Interviewer: An arginine on a helix, met by three binder side chains, marks this site on a DUF2442 domain-containing protein from Streptomyces. The binder is an antibody Fv.

The target is: MEHAPILVQRISPAGGRRVVIRIRGVDTVLGVAFSDADLIEFLRRIEIPDPDELVLGDSEVIAWQGGRPHQYE

The starting design is: VH: EVQLVQSGAEVKKPGSSVKVSCKASGGTFSNYAISWVRQAPGQGLEWMGAIYPIDGSTNYAQKFQGRVTITADESTSTAYMELSSLRSEDTAVYYCARGRGPSLSIQYWGQGTLVTVSS VL: NFMLTQPHSVSESPGKTVTISCTRSSGYIRMGYVQWYQQRPGSAPTTVIYENNKRPSGVPDRFSGSIDSSSNSASLTISGLKTEDEADYYCQSYDLSTGIVIFGGGTKLTVL

Predicted starting complex, target first:
């Protein structure tokens, strides 16, 4: 089964990045992350296995849409 | 401005229950977790559990499993902690706490609520 | 679950540097984010370090945090020690996979 992409949107003017999971072209907003810890927790709560390894290991299933990876402000 | 404002002090008898409220402002209430942490007189900080208001799911410390219930009301941006079957060793200051997002990296603390359990 | 061990007390003179340790008993310190809280008598805790080494707005840069994988510990370092730094200090971490939160036992800092 194809894994849906995890989209970390550009840094907002107030800081933070909107986190979206895309399944078959349908986007579901998980919330706003202000750190890698927040991103990991969003993924943990939707039961992505080993979310810390995905985020900290720069997995290609995470698309950073603007800004640098691991930056939130 | 982030603020966590808790309900006032309570005096309770053993065997009863207490429910402490925590009204949150600043940020989107559903975006962050709210933890409850207590501190008995002269003792350290002890985590009780957390709630994620987006879906109401909870995670409790094993010590409090079965006695603690944490809830949230998104319409009032308020979290609640209820502790049942109170004993004298439950006398403590109870804090709510949060970060900016769902992680348990606490950055903001409520003012605390003293709960005294005495016969 | 794991434990976080802190020294019971530390003391140092104004102007000097103090380091407070926080050692994780099992698993790896880097598998959770470490926070540090300052608590003055009669007051709620306040956060001085979050996510290992980040300072909240308003916390002076003389407060710093670090992680040491070889000793499986975190450290809070306070340089240029001031009398108002006298407080209890707690480390806290959580398990990134389970969301269970653990506090250290606390360290009383005396500034003499």
């Amino acid at each position: 089964m194809e894994h849906a992409p995890i989209l970390v949107q550009r840094i907002s003017p107030a800081g933070g990045r909107r986190v979206v999971i895309r399944i078959r072209g349908v986007d579901t907003v998980l919330g706003v992350a202000f750190s890698d810890a927040d991103l990991i927790e969003f993924l943990r709560r939707i039961e992505i296995p080993d979310p810390d390894e995905l985020v900290l290991g720069d997995s290609e299933v995470i698309a950073w849409q603007g800004g640098r990876p691991h930056q939130y402000e | 401005e982030v603020q966590l404002v808790q309900s006032g002090a309570e005096v309770k008898k053993p065997g009863s229950s207490v429910k402490v409220s925590c009204k949150a402002s600043g940020g989107t209430f559903s975006n962050y977790a709210i933890s409850w942490v207590r501190q008995a007189p002269g003792q350290g900080l002890e985590w009780m559990g957390a709630i994620y208001p987006i879906d109401g799911s909870t995670n409790y410390a094993q010590k409090f499993q079965g006695r603690v219930t944490i809830t949230a009301d998104e319409s009032t941006s308020t979290a609640y902690m209820e502790l049942s079957s109170l004993r004298s060793e439950d006398t403590a200051v109870y804090y709510c706490a949060r970060g900016r997002g769902p992680s348990l990296s606490i950055q903001y603390w409520g003012q605390g609520t003293l709960v005294t359990v005495s016969s | 679950n794991f434990m976080l061990t802190q020294p019971h007390s530390v003391s140092e003179s104004p102007g000097k540097t103090v380091t407070i340790s926080c050692t994780r008993s099992s698993g790896y310190i880097r598998m959770g984010y470490v926070q540090w809280y300052q608590q003055r008598p009669g007051s709620a805790p306040t956060t001085v370090i979050y996510e290992n080494n980040k300072r909240p707005s308003g916390v002076p840069d003389r407060f710093s945090g670090s992680i040491d994988s070889s000793s499986n510990s975190a450290s809070l370092t306070i340089s240029g020690l001031k009398t108002e730094d006298e407080a209890d200090y707690y480390c806290q971490s959580y398990d990134l996979s389970t969301g269970i939160v653990i506090f250290g036992g606390g360290t009383k800092l005396t500034v003499l």

How do they meet?

Designer: All structures and outcomes here are computed predictions, and real binding may differ. Numbering is sequential along each chain; binder residues carry VH or VL, and the rest are the target's.

That arginine, Arg45, meets VH Tyr52, VH Asp55 and VH Ser57. VH CDR3 lies along the same helix, from Ala37 to Phe42. Each round is compared with the parent, the best design so far.

Interviewer: What does VH p.Ser103Arg do?

Designer: Predicted binding is far weaker. The serine sits against Ala37 and Asp38, hydrogen-bonding to Asp38 through both backbone and side chain. Arginine, probably too bulky here, yields no reliable pose.

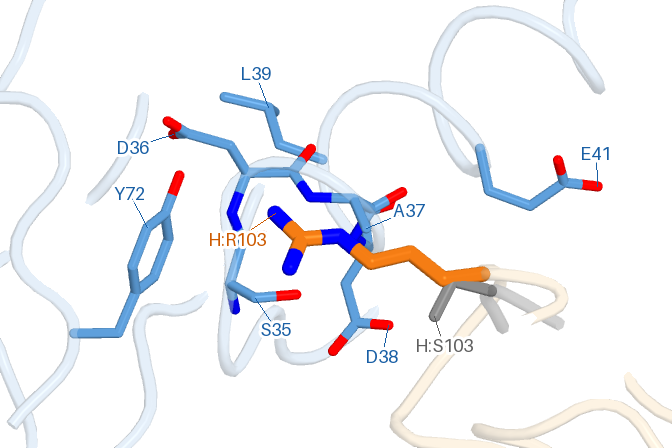
VH p.Ser103Arg is overlaid on the parent's pose near Ala37 and Asp38, with the old side chain gray, the new orange and target residues blue. These views use one predicted model apiece and draw its polar contacts as dashes; only those that persist from model to model count as bonds in the text.

Interviewer: And VH p.Asp55Asn with VH p.Arg100Asn?

Designer: The predicted effect is strongly negative. VH Asp55 forms a salt bridge with Arg45, while VH Arg100 forms one with Glu73 and rests on Phe34. With both charges removed, the binder cannot be placed confidently, though neither change can be singled out.

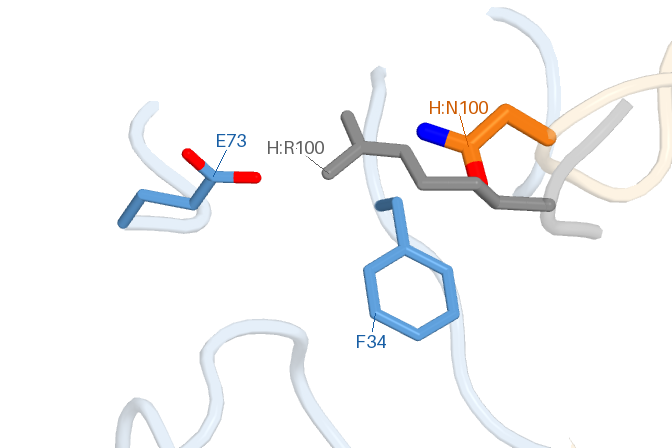
VH p.Arg100Asn is overlaid on the parent's pose beside Phe34 and Glu73.

Interviewer: What about VH p.Ser105Tyr with VL p.Glu51Val?

Designer: Predicted affinity is much lower. Tyrosine presses on Ala37, which serine only grazes, but valine cannot keep the glutamate's hydrogen bond to Ser35. The pose shifts, and VH Tyr52 loses its hydrogen bond to Glu41.

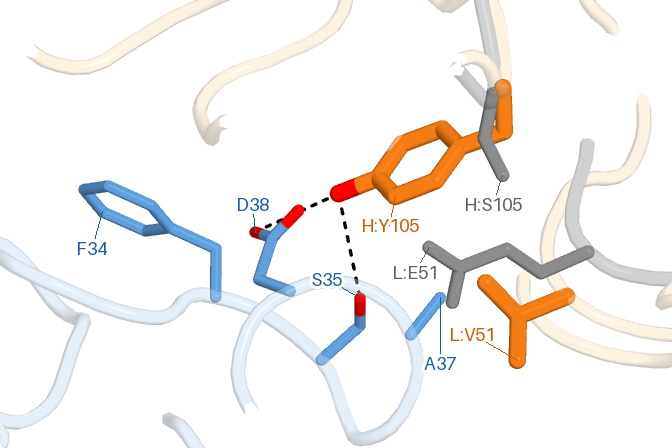
VH p.Ser105Tyr and VL p.Glu51Val appear near Ser35 and Ala37.

Interviewer: How does VH p.Pro102Ala fare?

Designer: It is predicted to weaken binding greatly. Proline nestles against Asp38, Glu41 and Phe42. Alanine gains a backbone hydrogen bond to Asp38 but packs only against Phe42, and VH Asn31 loses its bond to the Val32 backbone. Proline's ring probably supplies both fit and loop rigidity.

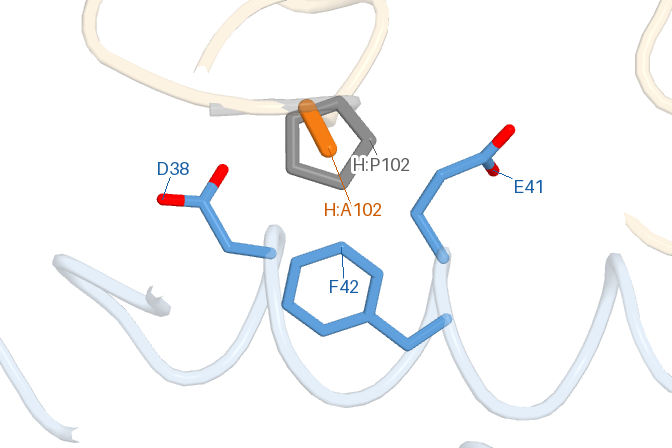
VH p.Pro102Ala is shown with Asp38, Glu41 and Phe42.

Interviewer: And VH p.Arg100Leu?

Designer: This is predicted to be very harmful, and no dependable pose emerges. Leucine might cover Phe34 but cannot pair with Glu73, suggesting that arginine's reach or charge matters.

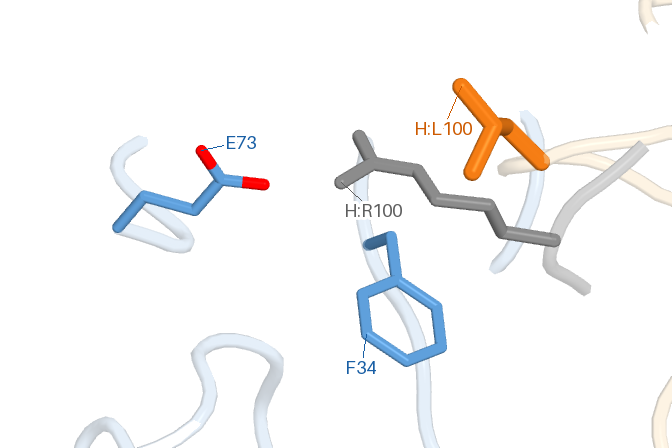
VH p.Arg100Leu is overlaid on the parent's pose beside Phe34 and Glu73.

Interviewer: What of VL p.Leu96Phe, in CDR3?

Designer: It is predicted to be harmless. Leucine skims Ile40, Arg44 and Asp52, whereas the larger phenylalanine settles against Ile40 and Asp52. The added contact brings no evident gain, so leucine stays.

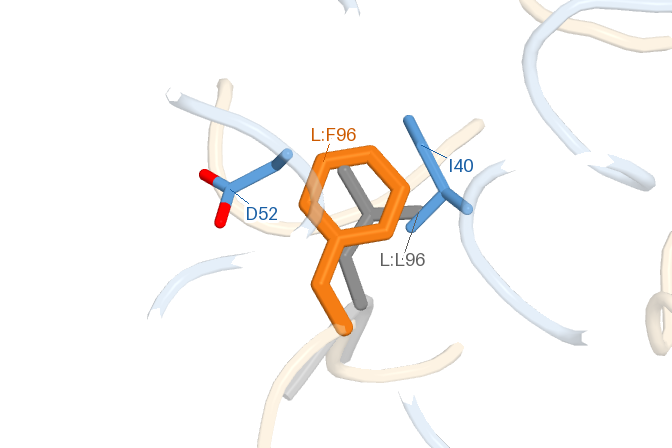
VL p.Leu96Phe is shown with Ile40 and Asp52.

Interviewer: And VH p.Ser105Gly?

Designer: Predicted binding is much weaker. A faint touch on Ala37 disappears and the pose shifts. That contact hardly explains the drop; glycine may loosen the loop.

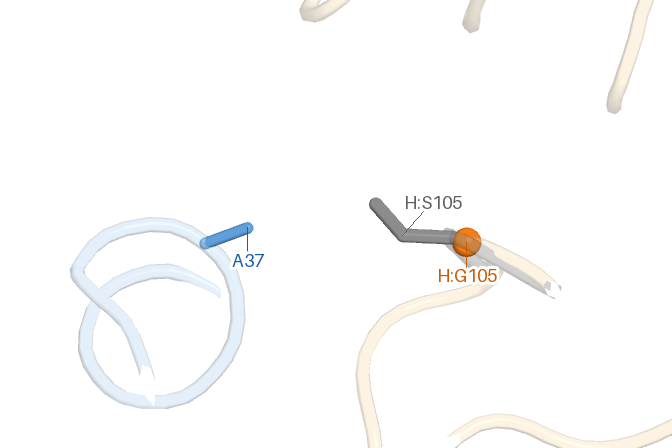
VH p.Ser105Gly appears beside Ala37.

Interviewer: What happens with VH p.Pro102Leu?

Designer: Predicted affinity is far lower. Proline's fit against Asp38, Glu41 and Phe42 gives way to an uncertain pose. With alanine also faring badly, ring shape seems more important than hydrophobicity.

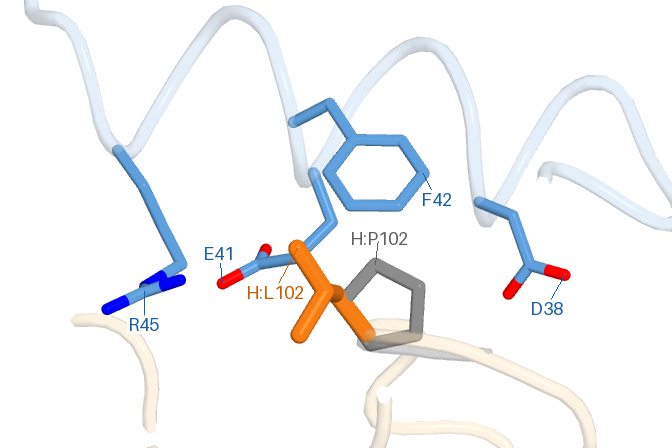
VH p.Pro102Leu is overlaid on the parent's pose near Asp38, Glu41 and Phe42.

Interviewer: And VH p.Asn31Ile with VL p.Glu51Gln?

Designer: The pair is predicted to weaken binding sharply, leaving no trustworthy pose. In the parent, these residues hydrogen-bond to the Val32 backbone and Ser35, respectively. Isoleucine has no polar side chain and glutamine drops the charge; either could be responsible.

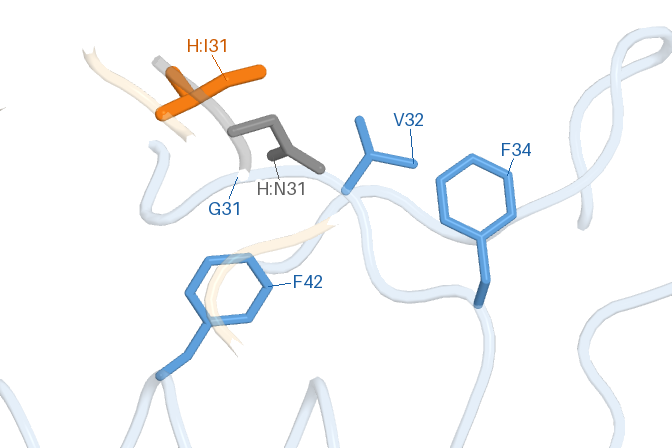
VH p.Asn31Ile is shown near Val32 and Phe34.

Interviewer: What about VH p.Asp55Phe with VH p.Ser105Thr?

Designer: The predicted effect is positive, and this becomes the parent. VH Phe55, in CDR2, trades the salt bridge for packing against Phe42 and Arg45, while threonine still only brushes Ala37. Elsewhere, VL Tyr94 and VL Leu96 gain contact with Ala37, and VL Tyr94 hydrogen-bonds to Glu41. An aromatic ring plausibly suits Phe42 and arginine's long side chain, but the credit belongs to the pair.

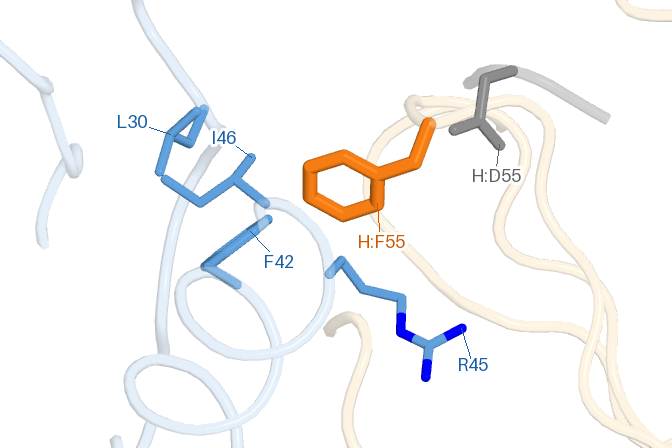
VH p.Asp55Phe appears among Leu30, Phe42, Arg45 and Ile46.

Interviewer: And VH p.Tyr52Trp?

Designer: It is predicted to strengthen binding and is carried forward. In the parent, tyrosine rests only on Arg45. Tryptophan spans Glu41 and Arg45, and VH Phe55 now reaches Leu30. The broader ring probably covers the helix better.

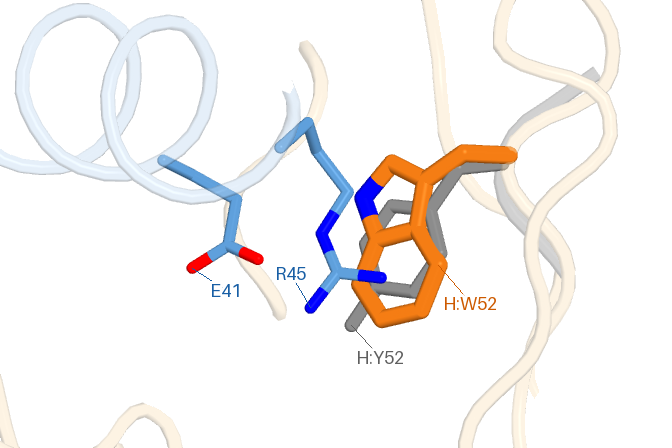
VH p.Tyr52Trp is shown with Glu41 and Arg45.

Interviewer: How do VH p.Trp52Gln and VL p.Ser97Asp fare together?

Designer: Predicted binding is far weaker. Glutamine replaces the ring's packing with a hydrogen bond to Glu41, and VH Phe55 gains Glu41 but leaves Leu30 and Ile46. Where serine grazes Arg44 and Asp52, aspartate makes a backbone hydrogen bond to Arg44 but puts negative charge near Asp52. Lost packing and repulsion may both contribute.

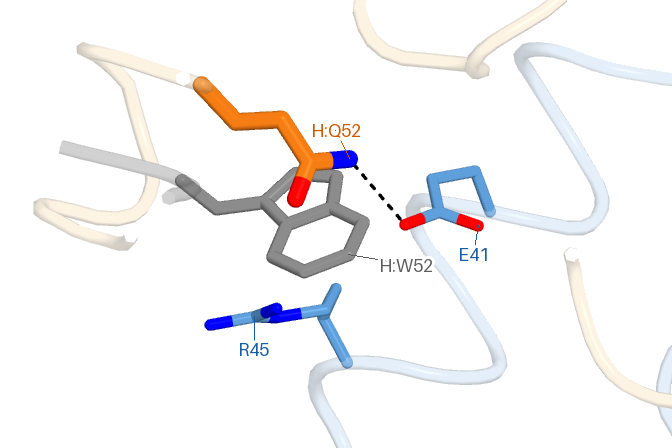
VH p.Trp52Gln is shown with Glu41 and Arg45.

Interviewer: And VL p.Ser97Asn?

Designer: Predicted affinity is about unchanged, so serine stays. Asparagine makes the backbone bond to Arg44 and, being neutral, contacts and hydrogen-bonds to Asp52 without repulsion. VH Phe55 loses Leu30, perhaps offsetting these gains.

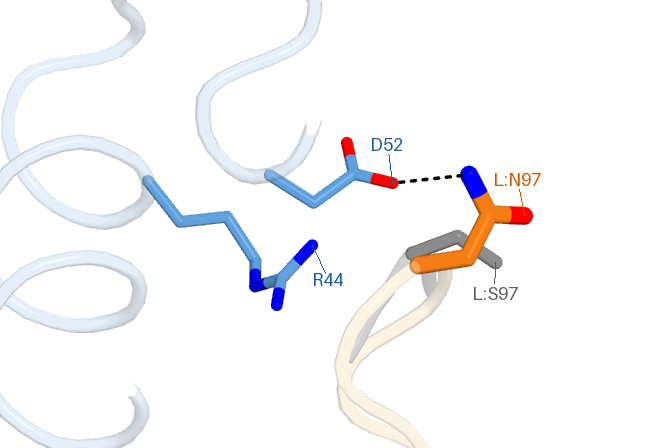
VL p.Ser97Asn appears beside Arg44 and Asp52.

Interviewer: What of VH p.Thr105Val with VL p.Leu96Asp?

Designer: The predicted effect is strongly negative. Valine skims Ala37 much as threonine does. In this parent, VL Leu96 lies against Ala37 and Ile40, with a backbone hydrogen bond to Arg44; aspartate instead sits near the like-charged Asp52. VH Phe55 also loses Leu30, and VL Tyr94 loses Ala37. Aspartate is the likelier cause, though this round does not isolate it.

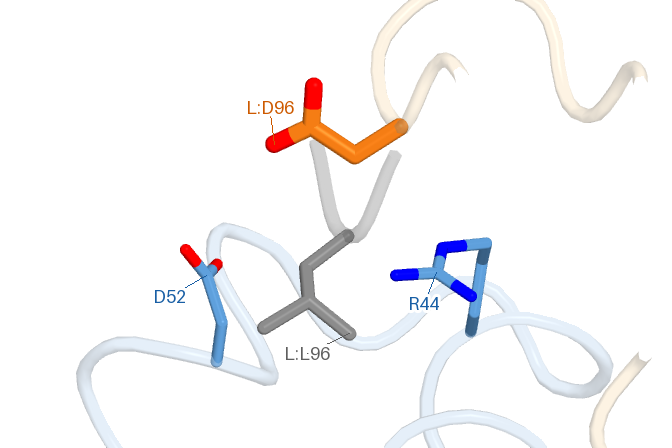
VL p.Leu96Asp appears near Arg44 and Asp52, with the parent overlaid on the new pose.

Interviewer: And VH p.Pro102Ser with VL p.Gly99Ile?

Designer: Together they are predicted to be very harmful, with no credible pose. Losing proline's fit on the helix may suffice, though isoleucine could also crowd Glu41 and Arg44, which glycine just reaches.

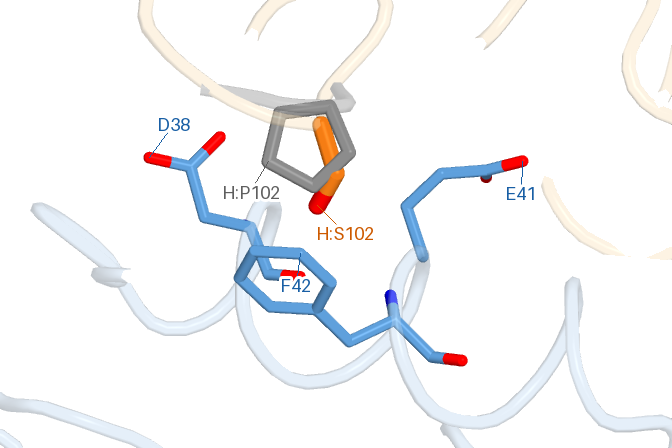
VH p.Pro102Ser is overlaid on the parent's pose near Asp38, Glu41 and Phe42.

Interviewer: What about VL p.Tyr33Phe with VL p.Glu51Asp?

Designer: Predicted affinity is lower. Phenylalanine extends tyrosine's Ala37 contact to Asp36 and Ile40, but the shorter aspartate loses the Ser35 hydrogen bond. VL Leu96 gains Asp52, while VL Tyr94 loses Ala37 and Glu41, and VH Phe55 loses Leu30. The new packing apparently fails to compensate.

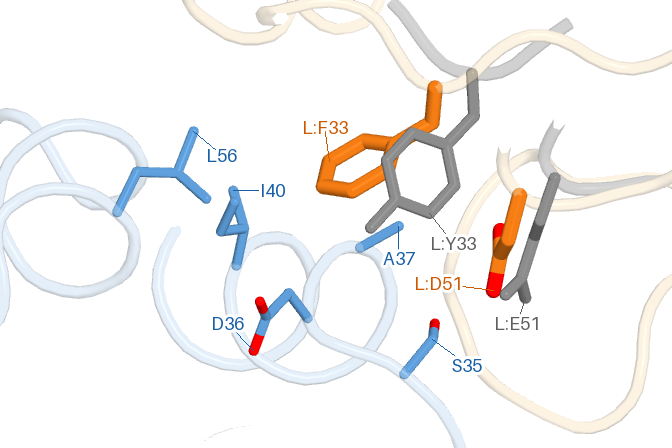
VL p.Tyr33Phe and VL p.Glu51Asp appear with Ser35, Asp36, Ala37 and Ile40.

Interviewer: And VH p.Pro102Leu on this parent?

Designer: Predicted binding is again far weaker. The binder adopts a different pose, with leucine against Pro49 and Leu54 instead of Asp38, Glu41 and Phe42. Proline seems to anchor the original placement.

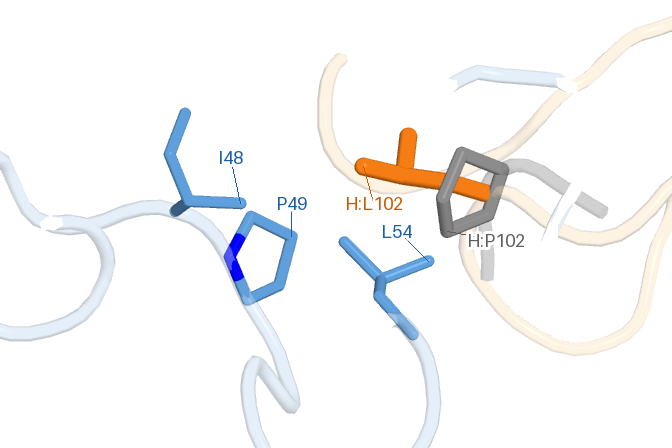
VH p.Pro102Leu appears near Pro49 and Leu54, with the parent overlaid on the new pose.

Interviewer: Which design comes out best?

Designer: The one carrying VH p.Tyr52Trp, VH p.Asp55Phe and VH p.Ser105Thr. Its predicted binding is far stronger than the starting design's, and its interface is modelled with confidence.

Its sequence is: VH: EVQLVQSGAEVKKPGSSVKVSCKASGGTFSNYAISWVRQAPGQGLEWMGAIWPIFGSTNYAQKFQGRVTITADESTSTAYMELSSLRSEDTAVYYCARGRGPSLTIQYWGQGTLVTVSS VL: NFMLTQPHSVSESPGKTVTISCTRSSGYIRMGYVQWYQQRPGSAPTTVIYENNKRPSGVPDRFSGSIDSSSNSASLTISGLKTEDEADYYCQSYDLSTGIVIFGGGTKLTVL

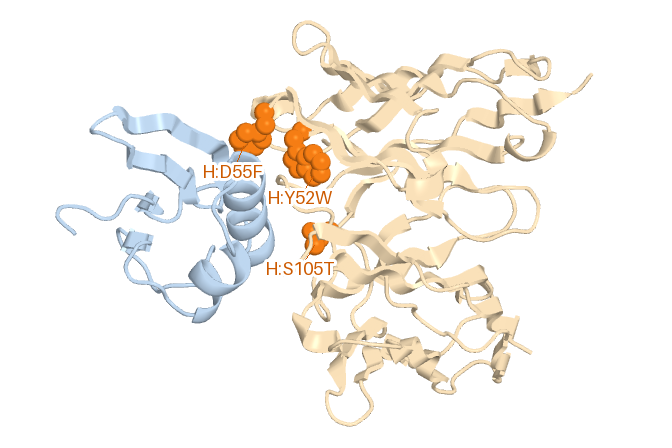
The whole complex shows the target in pale blue and the binder in pale orange, with changed side chains as orange spheres.

Interviewer: What does this target want from a binder?

Designer: The predictions favor a close-fitting VH CDR3 on the helix: VH Pro102 against Asp38, Glu41 and Phe42, small polar VH Ser103 bonding to Asp38, and serine or threonine at VH 105. They also favor VH Arg100 over Phe34, although its Glu73 salt bridge is absent from the final model.

Around Arg45 they favor aromatics, with VH Trp52 also covering Glu41, and VH Phe55 reaching Leu30, Phe42 and Ile46. VL Tyr33, VL Tyr94 and a hydrophobic VL 96 gather around Ala37. The hydrogen bonds from VH Asn31 to Val32 and VL Glu51 to Ser35 look worth keeping, though that evidence comes from paired changes.

The predictions argue against replacing VH Pro102 or VH Arg100, putting arginine at VH 103 or glycine at VH 105, and probably against bringing acidic side chains near Asp52.